The starting design is a nanobody modelled against a mostly helical patch of its target, a NIPSNAP domain-containing protein from Flavobacteriales. The sequence shown may be one domain of that protein.

Target: MKKLYLQIVLAFISFSLNAQIYTEVEEVTLKEGTESDYEAFESFWGVVKEKMISDGYQDGWFIWKVDPTSFDGNPWADYLIVNVYKDKSQMESMNNKPQSWWVDYMKKAHKGKTKRSVIKKYTNETINNKYREKSVTYTNQRISDLSGGGNPSKGLVGYYHGIEQLNDDYIDFELKFFRELHKGRKLWWEVNKISDRSDNAYKPVTHMIFEINDENAPSLESNFTNEMMIKYGQTTRKIHGTLKTTLVNWRWQ

Starting design: EVQLVESGGGLVQPGGSLRLSCAASGRIPGPILLGWYRQAPGKGRELVAGIFVRGGWTGYADSVKGRFTISRDNAKNTLYLQMNSLRPEDTAVYYCAFIGLERPPEDDSTKTYWGQGTLVTVSS

Predicted starting complex, target first:
């Protein structure tokens, strides 16, 4: 689809004049044997997240399944969970909510929608951590993004890159030169600066890029000036790794 | 305002050498890449050598690699192109160019500033 109508929908998390978007990205590794049940568990959380977005606690929630061929067949996560906040204040408002608040909230979100036994099951699975062998969390500040239009859909392919800034030209290249090259070529592209991370997180990365390619994009026009700029721009940062992902569940707005 | 003035062009025999200079005055917003372009009769401008402001990384077109050397004197705000082993196909008008990124709040893009050009003729 080449039309730009609906760009507003994919741009739902675009930078606003009054706010800097924050995200929390969780890299999840599943316990062996739980793979087939995990997405149903996250669907339970989808209903909870729908209420959270409606109540103004966050603006988006996305579950991305990691392709096992990523990183030469040795990916460092099975799923990415992305929580999107319109600003830092919205994100911080969720800090320090006790477990009893979450238990009550899960029940309220599912009331009239889900059998009590199912609510009890998934609430217990949440409290007891049935699924996650390892969880790594990053807090990110969105510093730039670009929308090519369209809506989230199941099976949408995205690429998640861990980035180390190597020199002071990186930001100008990423936000201006590379961003300009992406116009008309990406369905979505975002750059995030890592502002915090869990103690077990990979330390060398400074930024994260997430992008969705437009398979119908025209070939990049080639000239030696652009080749030099691209080549140098690539030296301003190091890509430590890339996960290929597919969208399996979401709530947003 | 930014002005770029090239000098050092002229007539030289094949195998000879020339050194081009580009003096810059004024301030280029967000300078990134300084370059030498050339334009042969009936052809478009092409970048032959470039040097990045930060870190001094250089790049050369294949046609000049090993024969041309770009350099910069920051104290004099001057860009140089040393051209050795010149060939008739190097005959062109050579332009100094400075490429910068626009400063905020604009969401774009590169802008190129050009000199007036200096003619290099390689002929026996």
């Amino acid at each position: 689809m080449k039309k730009l109508y609906l760009q507003i929908v994919l741009a739902f998390i675009s930078f606003s004049l009054n706010a800097q978007i924050y995200t929390e990205v969780e890299e999840v590794t599943l316990k062996e044997g739980t793979e087939s049940d995990y997405e149903a568990f996250e669907s339970f959380w989808g209903v909870v997240k729908e209420k959270m977005i409606s109540d103004g606690y966050q603006d988006g929630w996305f579950i991305w399944k990691v392709d096992p061929t990523s990183f030469d067949g040795n990916p460092w996560a099975d799923y990415l969970i992305v929580n999107v906040y319109k600003d830092k204040s919205q994100m911080e408002s969720m800090n320090n909510k006790p477990q009893s608040w979450w238990v009550d909230y899960m029940k309220k979100a599912h009331k009239g929608k889900t059998k009590r036994s199912v609510i009890k099951k998934y609430t217990n699975e949440t409290i007891n951590n049935k699924y996650r062998e390892k969880s790594v969390t990053y807090t990110n500040q969105r510093i730039s993004d670009l929308s090519g239009g369209g809506n989230p859909s199941k099976g949408l392919v995205g690429y998640y890159h861990g980035i180390e800034q190597l020199n002071d030209d990186y930001i100008d290249f990423e936000l201006k030169f590379f961003r300009e090259l992406h116009k008309g070529r990406k369905l979505w592209w975002e750059v995030n600066k890592i502002s915090d991370r869990s103690d077990n997180a990979y330390k060398p990365v400074t930024h994260m890029i997430f992008e969705i390619n437009d398979e119908n994009a025209p070939s990049l026009e080639s000239n030696f000036t652009n080749e030099m700029m691209i080549k140098y721009g690539q030296t301003t940062r190091k890509i430590h790794g890339t996960l290929k992902t597919t969208l399996v569940n979401w709530r947003w707005q | 305002e930014v002005q770029l003035v090239e000098s050092g062009g002229g007539l030289v025999q094949p195998g000879g050498s020339l050194r081009l200079s580009c003096a810059a005055s004024g301030r280029i917003p967000g300078p990134i890449l300084l370059g030498w372009y050339r334009q042969a009769p009936g052809k478009g401008r092409e970048l032959v050598a470039g040097i990045f402001v930060r870190g001094g990384w250089t790049g050369y077109a294949d046609s000049v690699k090993g024969r041309f050397t770009i350099s910069r004197d920051n104290a004099k705000n001057t860009l140089y192109l040393q051209m050795n082993s010149l060939r008739p196909e190097d005959t062109a008008v050579y332009y100094c160019a400075f490429i910068g990124l626009e400063r905020p709040p604009e969401d774009d893009s590169t802008k190129t500033y050009w000199g007036q050009g200096t003619l290099v003729t390689v002929s026996s």

Residues are numbered sequentially along each chain, not by an antibody scheme. All structures and binding changes here come from a computer model's assessment of each variant, not from measurement.

From the binder's CDR1, Ile32 rests on target Phe173 and Met229, and Leu33 on Met229. In CDR2, Phe52 covers target Met228, Met229 and Tyr232, Trp57 lies against Lys231 and Tyr232, and Arg54 forms a salt bridge with Asp169. The framework contributes too: Tyr37 hydrogen-bonds to target Thr225, while Leu47 and Ala61 meet Phe224. CDR3 runs along the target's helical stretch from Asp172 to Glu180. This design is the first baseline, and each mutation is made on the baseline of the moment.

Asparagine in place of Gly59, in the binder's CDR2, is predicted to be deleterious. The glycine only grazes target Phe224 and Met228, and with asparagine the model cannot place the binder confidently. A polar amide may suit these hydrophobic neighbors poorly. Gly59 stays.

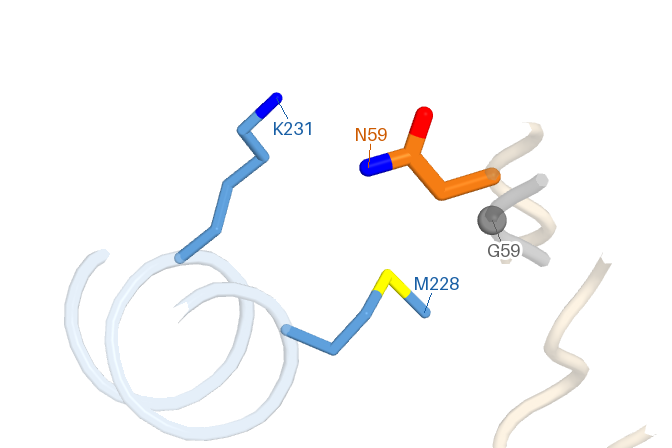
Asparagine in place of Gly59 near target Met228 and Lys231, with the old residue in gray, the new in orange and the target's residues in blue. In every panel, a dashed line is a polar contact in that particular model; the description keeps to bonds found in a majority of the models.

With tryptophan in place of Phe52, also in CDR2, the design is less likely to bind, by the model. Phenylalanine fits against target Met228, Met229 and Tyr232, whereas tryptophan yields no reliable pose. Both are aromatic, so the trouble is probably the size or shape of the larger ring system. The baseline is unchanged.

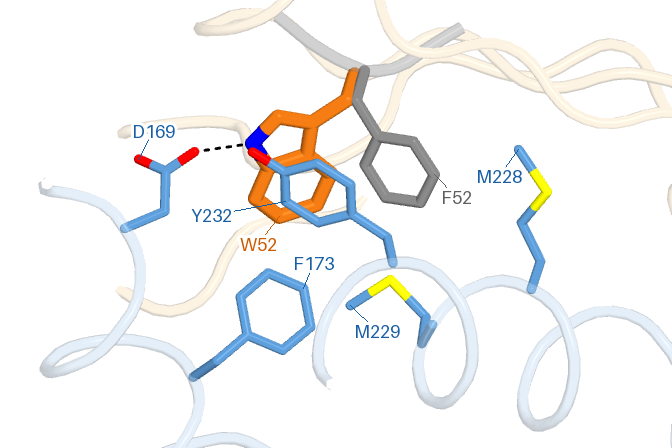
Tryptophan in place of Phe52, with target Asp169, Phe173, Met228, Met229 and Tyr232.

Arginine in place of CDR2's Gly50 is predicted to be deleterious. The glycine just brushes target Met228, and the arginine design has no well-defined binding position. There may be little room here for a long, charged side chain, so a light contact need not mean free space. The glycine is kept.

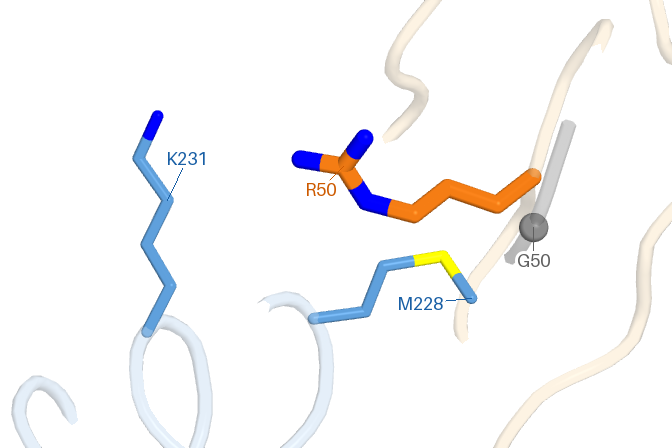
Arginine in place of Gly50, with target Met228 and Lys231.

In CDR3, tyrosine in place of Arg103 is predicted to be neutral. Arginine makes only glancing contact with target Lys176, and tyrosine finds no consistent partner. The backbone hydrogen bond between binder Glu102 and Lys176 also disappears, at little apparent cost. The mutation is not carried forward.

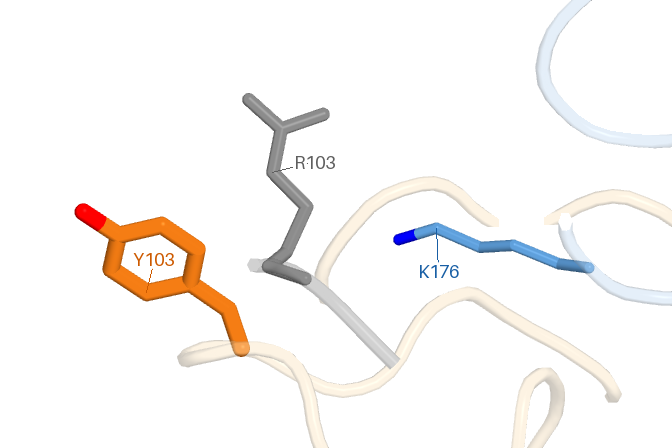
Tyrosine in place of Arg103, with target Lys176.

Proline in place of Gly59 leaves the design about as likely to bind, by the model. Its ring settles against target Met228, which glycine hardly reaches, but binder Leu47 loses contact with target Thr225. The two changes may cancel. Set beside asparagine, this suggests that the position tolerates a compact nonpolar residue better than a polar one. The baseline retains glycine.

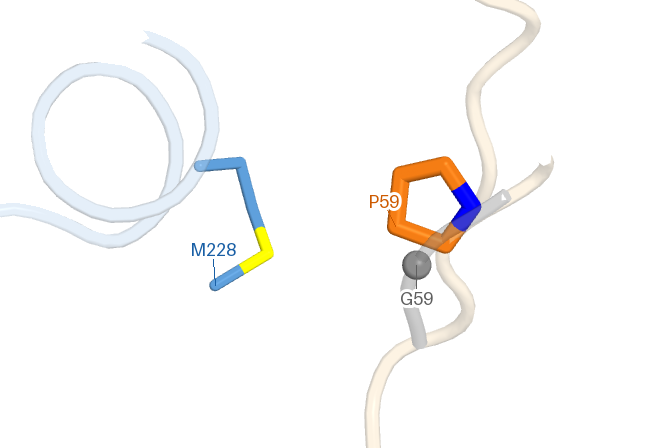
Proline in place of Gly59, with target Met228.

Glycine in place of Asp108, in CDR3, is predicted to be beneficial. Aspartate sits at the edge of contact with target Glu180, and glycine lightly touches Lys176, Phe177 and Glu180. Such faint contacts explain little by themselves. Removing a negative charge near Glu180 may relieve repulsion, or the more flexible backbone may help the loop settle. This design becomes the baseline.

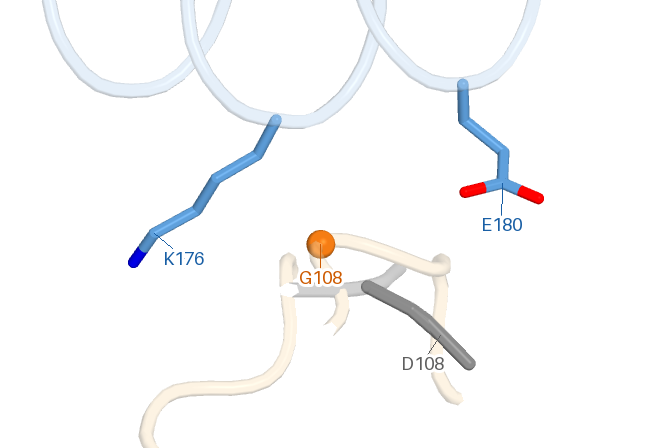
Glycine in place of Asp108, with target Lys176 and Glu180.

Putting tyrosine in place of Leu33, in CDR1, makes the design much less likely to bind, by the model. Leucine nestles against target Met229, but with tyrosine no convincing complex emerges. A longer, rigid ring with a polar tip probably cannot fit where the leucine does. Leu33 remains.

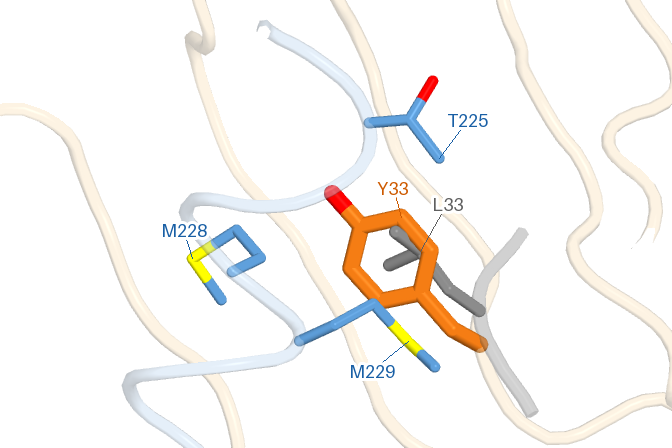
Tyrosine in place of Leu33, with target Thr225, Met228 and Met229.

Glutamate in place of Ser109, in CDR3, is predicted to be deleterious. In the current baseline the serine only skims target Glu180, and glutamate holds no lasting contact with the target. Repulsion between the two acidic side chains is a plausible cause. The mutation is dropped.

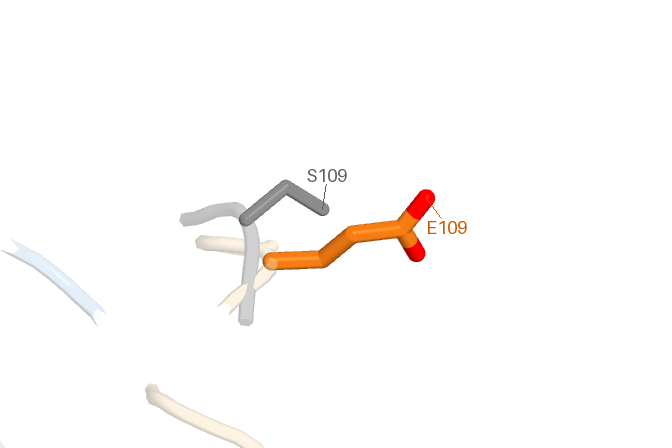
Glutamate in place of Ser109, with no target residue near enough to be drawn.

With leucine in place of Ser109, the design is more likely to bind, by the model. Where serine scarcely reaches target Glu180, leucine lies against Phe177, Glu180 and Leu181. Binder Leu101 also gains contact with target Met229. The phenyl ring, the target's leucine and the carbon stem of Glu180 seem to offer a nonpolar surface that serine leaves uncovered. Leu109 joins Gly108 in the baseline.

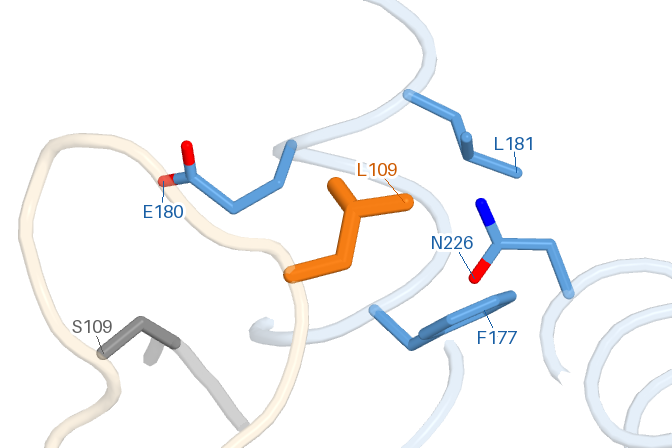
Leucine in place of Ser109, with the old binder laid onto the new pose and target Phe177, Glu180, Leu181 and Asn226 drawn.

Tyrosine in place of Thr110, the next residue along CDR3, is predicted to be beneficial. Threonine contacts target Phe177 alone. Tyrosine keeps that contact, extends to Thr225 and hydrogen-bonds to Asn226, although binder Leu101 loses its contact with target Met229. The long aromatic side chain links two helical stretches of the target, which probably outweighs the loss. The baseline now carries Gly108, Leu109 and Tyr110.

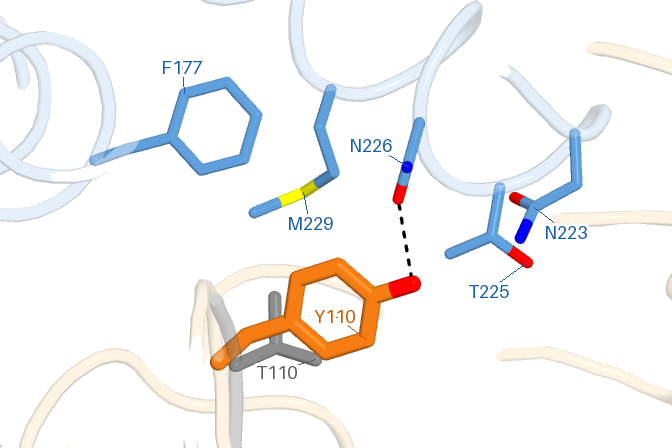
Tyrosine in place of Thr110, with target Phe177, Asn223, Thr225, Asn226 and Met229.

Back in CDR2, tyrosine in place of Trp57 is predicted to be neutral. In this baseline, tryptophan leans on target Met228 and Lys231, while tyrosine leans on Lys231 and Tyr232. Either aromatic face can apparently lie along the lysine's carbon chain, and exchanging the other partner matters little. Trp57 is retained.

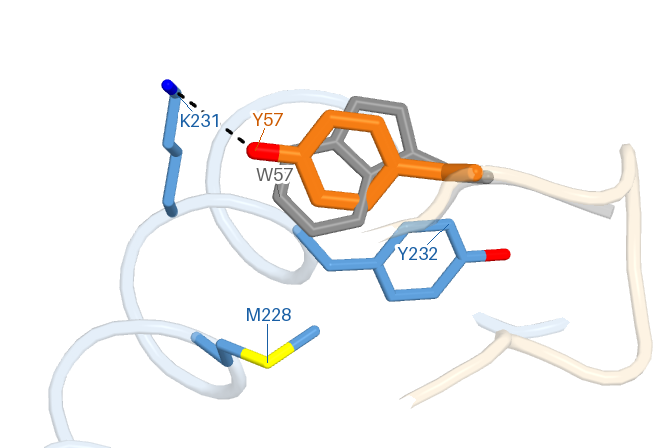
Tyrosine in place of Trp57, with target Met228, Lys231 and Tyr232.

Histidine in place of Leu109 leaves the design less likely to bind, by the model. Leucine's snug fit against target Phe177, Glu180 and Leu181 gives way to slight contact with Lys176 and Glu180. The flat, polar imidazole appears to be a poor cover for this hydrophobic patch, and the baseline keeps leucine.

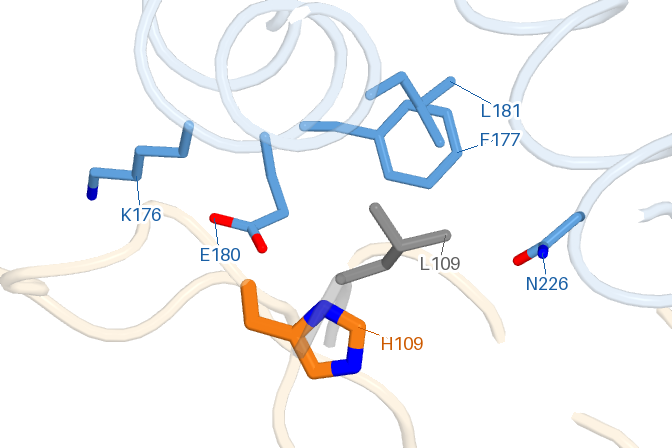
Histidine in place of Leu109, with target Lys176, Phe177, Glu180, Leu181 and Asn226.

Proline in place of Leu109 is predicted to be neutral. It meets the same target residues as leucine: Phe177, Glu180 and Leu181. Together with serine, glutamate and histidine, this suggests that aliphatic character matters more here than exact shape. With no clear predicted gain, leucine stays.

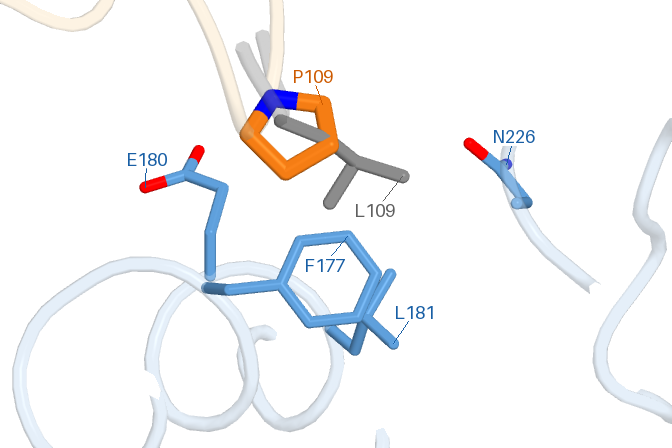
Proline in place of Leu109, with target Phe177, Glu180, Leu181 and Asn226.

With glutamine in place of Arg103, the design is about as likely to bind, by the model. In this baseline the arginine hydrogen-bonds to the backbone of target Lys176, and glutamine makes no persistent contact. As with tyrosine earlier, the arginine seems dispensable, perhaps because water can take over an exposed hydrogen bond. The baseline stands.

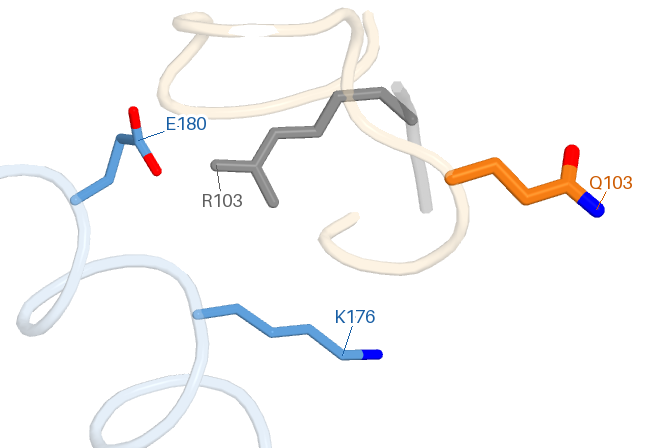
Glutamine in place of Arg103, with target Lys176 and Glu180.

The best design overall has glycine in place of Asp108, leucine in place of Ser109 and tyrosine in place of Thr110. By the model, it is far more likely to bind than the starting design, and its interface is predicted with confidence.

Final design: EVQLVESGGGLVQPGGSLRLSCAASGRIPGPILLGWYRQAPGKGRELVAGIFVRGGWTGYADSVKGRFTISRDNAKNTLYLQMNSLRPEDTAVYYCAFIGLERPPEDGLYKTYWGQGTLVTVSS

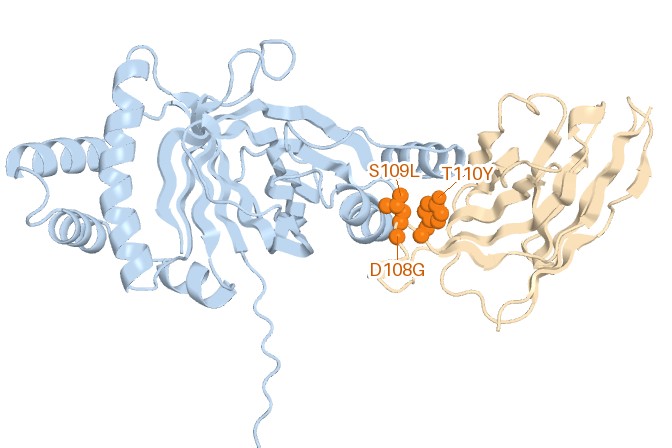
The whole final complex, with the target in pale blue, the binder in pale orange and the side chains that differ from the start as orange spheres.

The predictions favor a binder that covers the hydrophobic faces of two helical stretches on this target. Around target Met228, Met229 and Tyr232, they favor the existing fit of binder Leu33 and Phe52, with an aromatic residue at 57 against target Lys231. Binder Ile32, Leu47, Ala61 and Leu101 add nonpolar contacts, while Tyr37 hydrogen-bonds to target Thr225, Arg54 pairs with Asp168 and Asp169, and Glu102 pairs with Lys176. These supporting positions are not varied, so their individual worth is unknown.

In the binder's CDR3, the predictions favor glycine at 108, leucine or proline at 109 against target Phe177 and Leu181, and tyrosine at 110 reaching from target Phe177 to Asn226. Binder position 103 is permissive. They disfavor larger rings at binder positions 33 and 52, arginine at 50, asparagine at 59, polar residues at 109, and acidic side chains at 108 or 109 near the target's Glu180.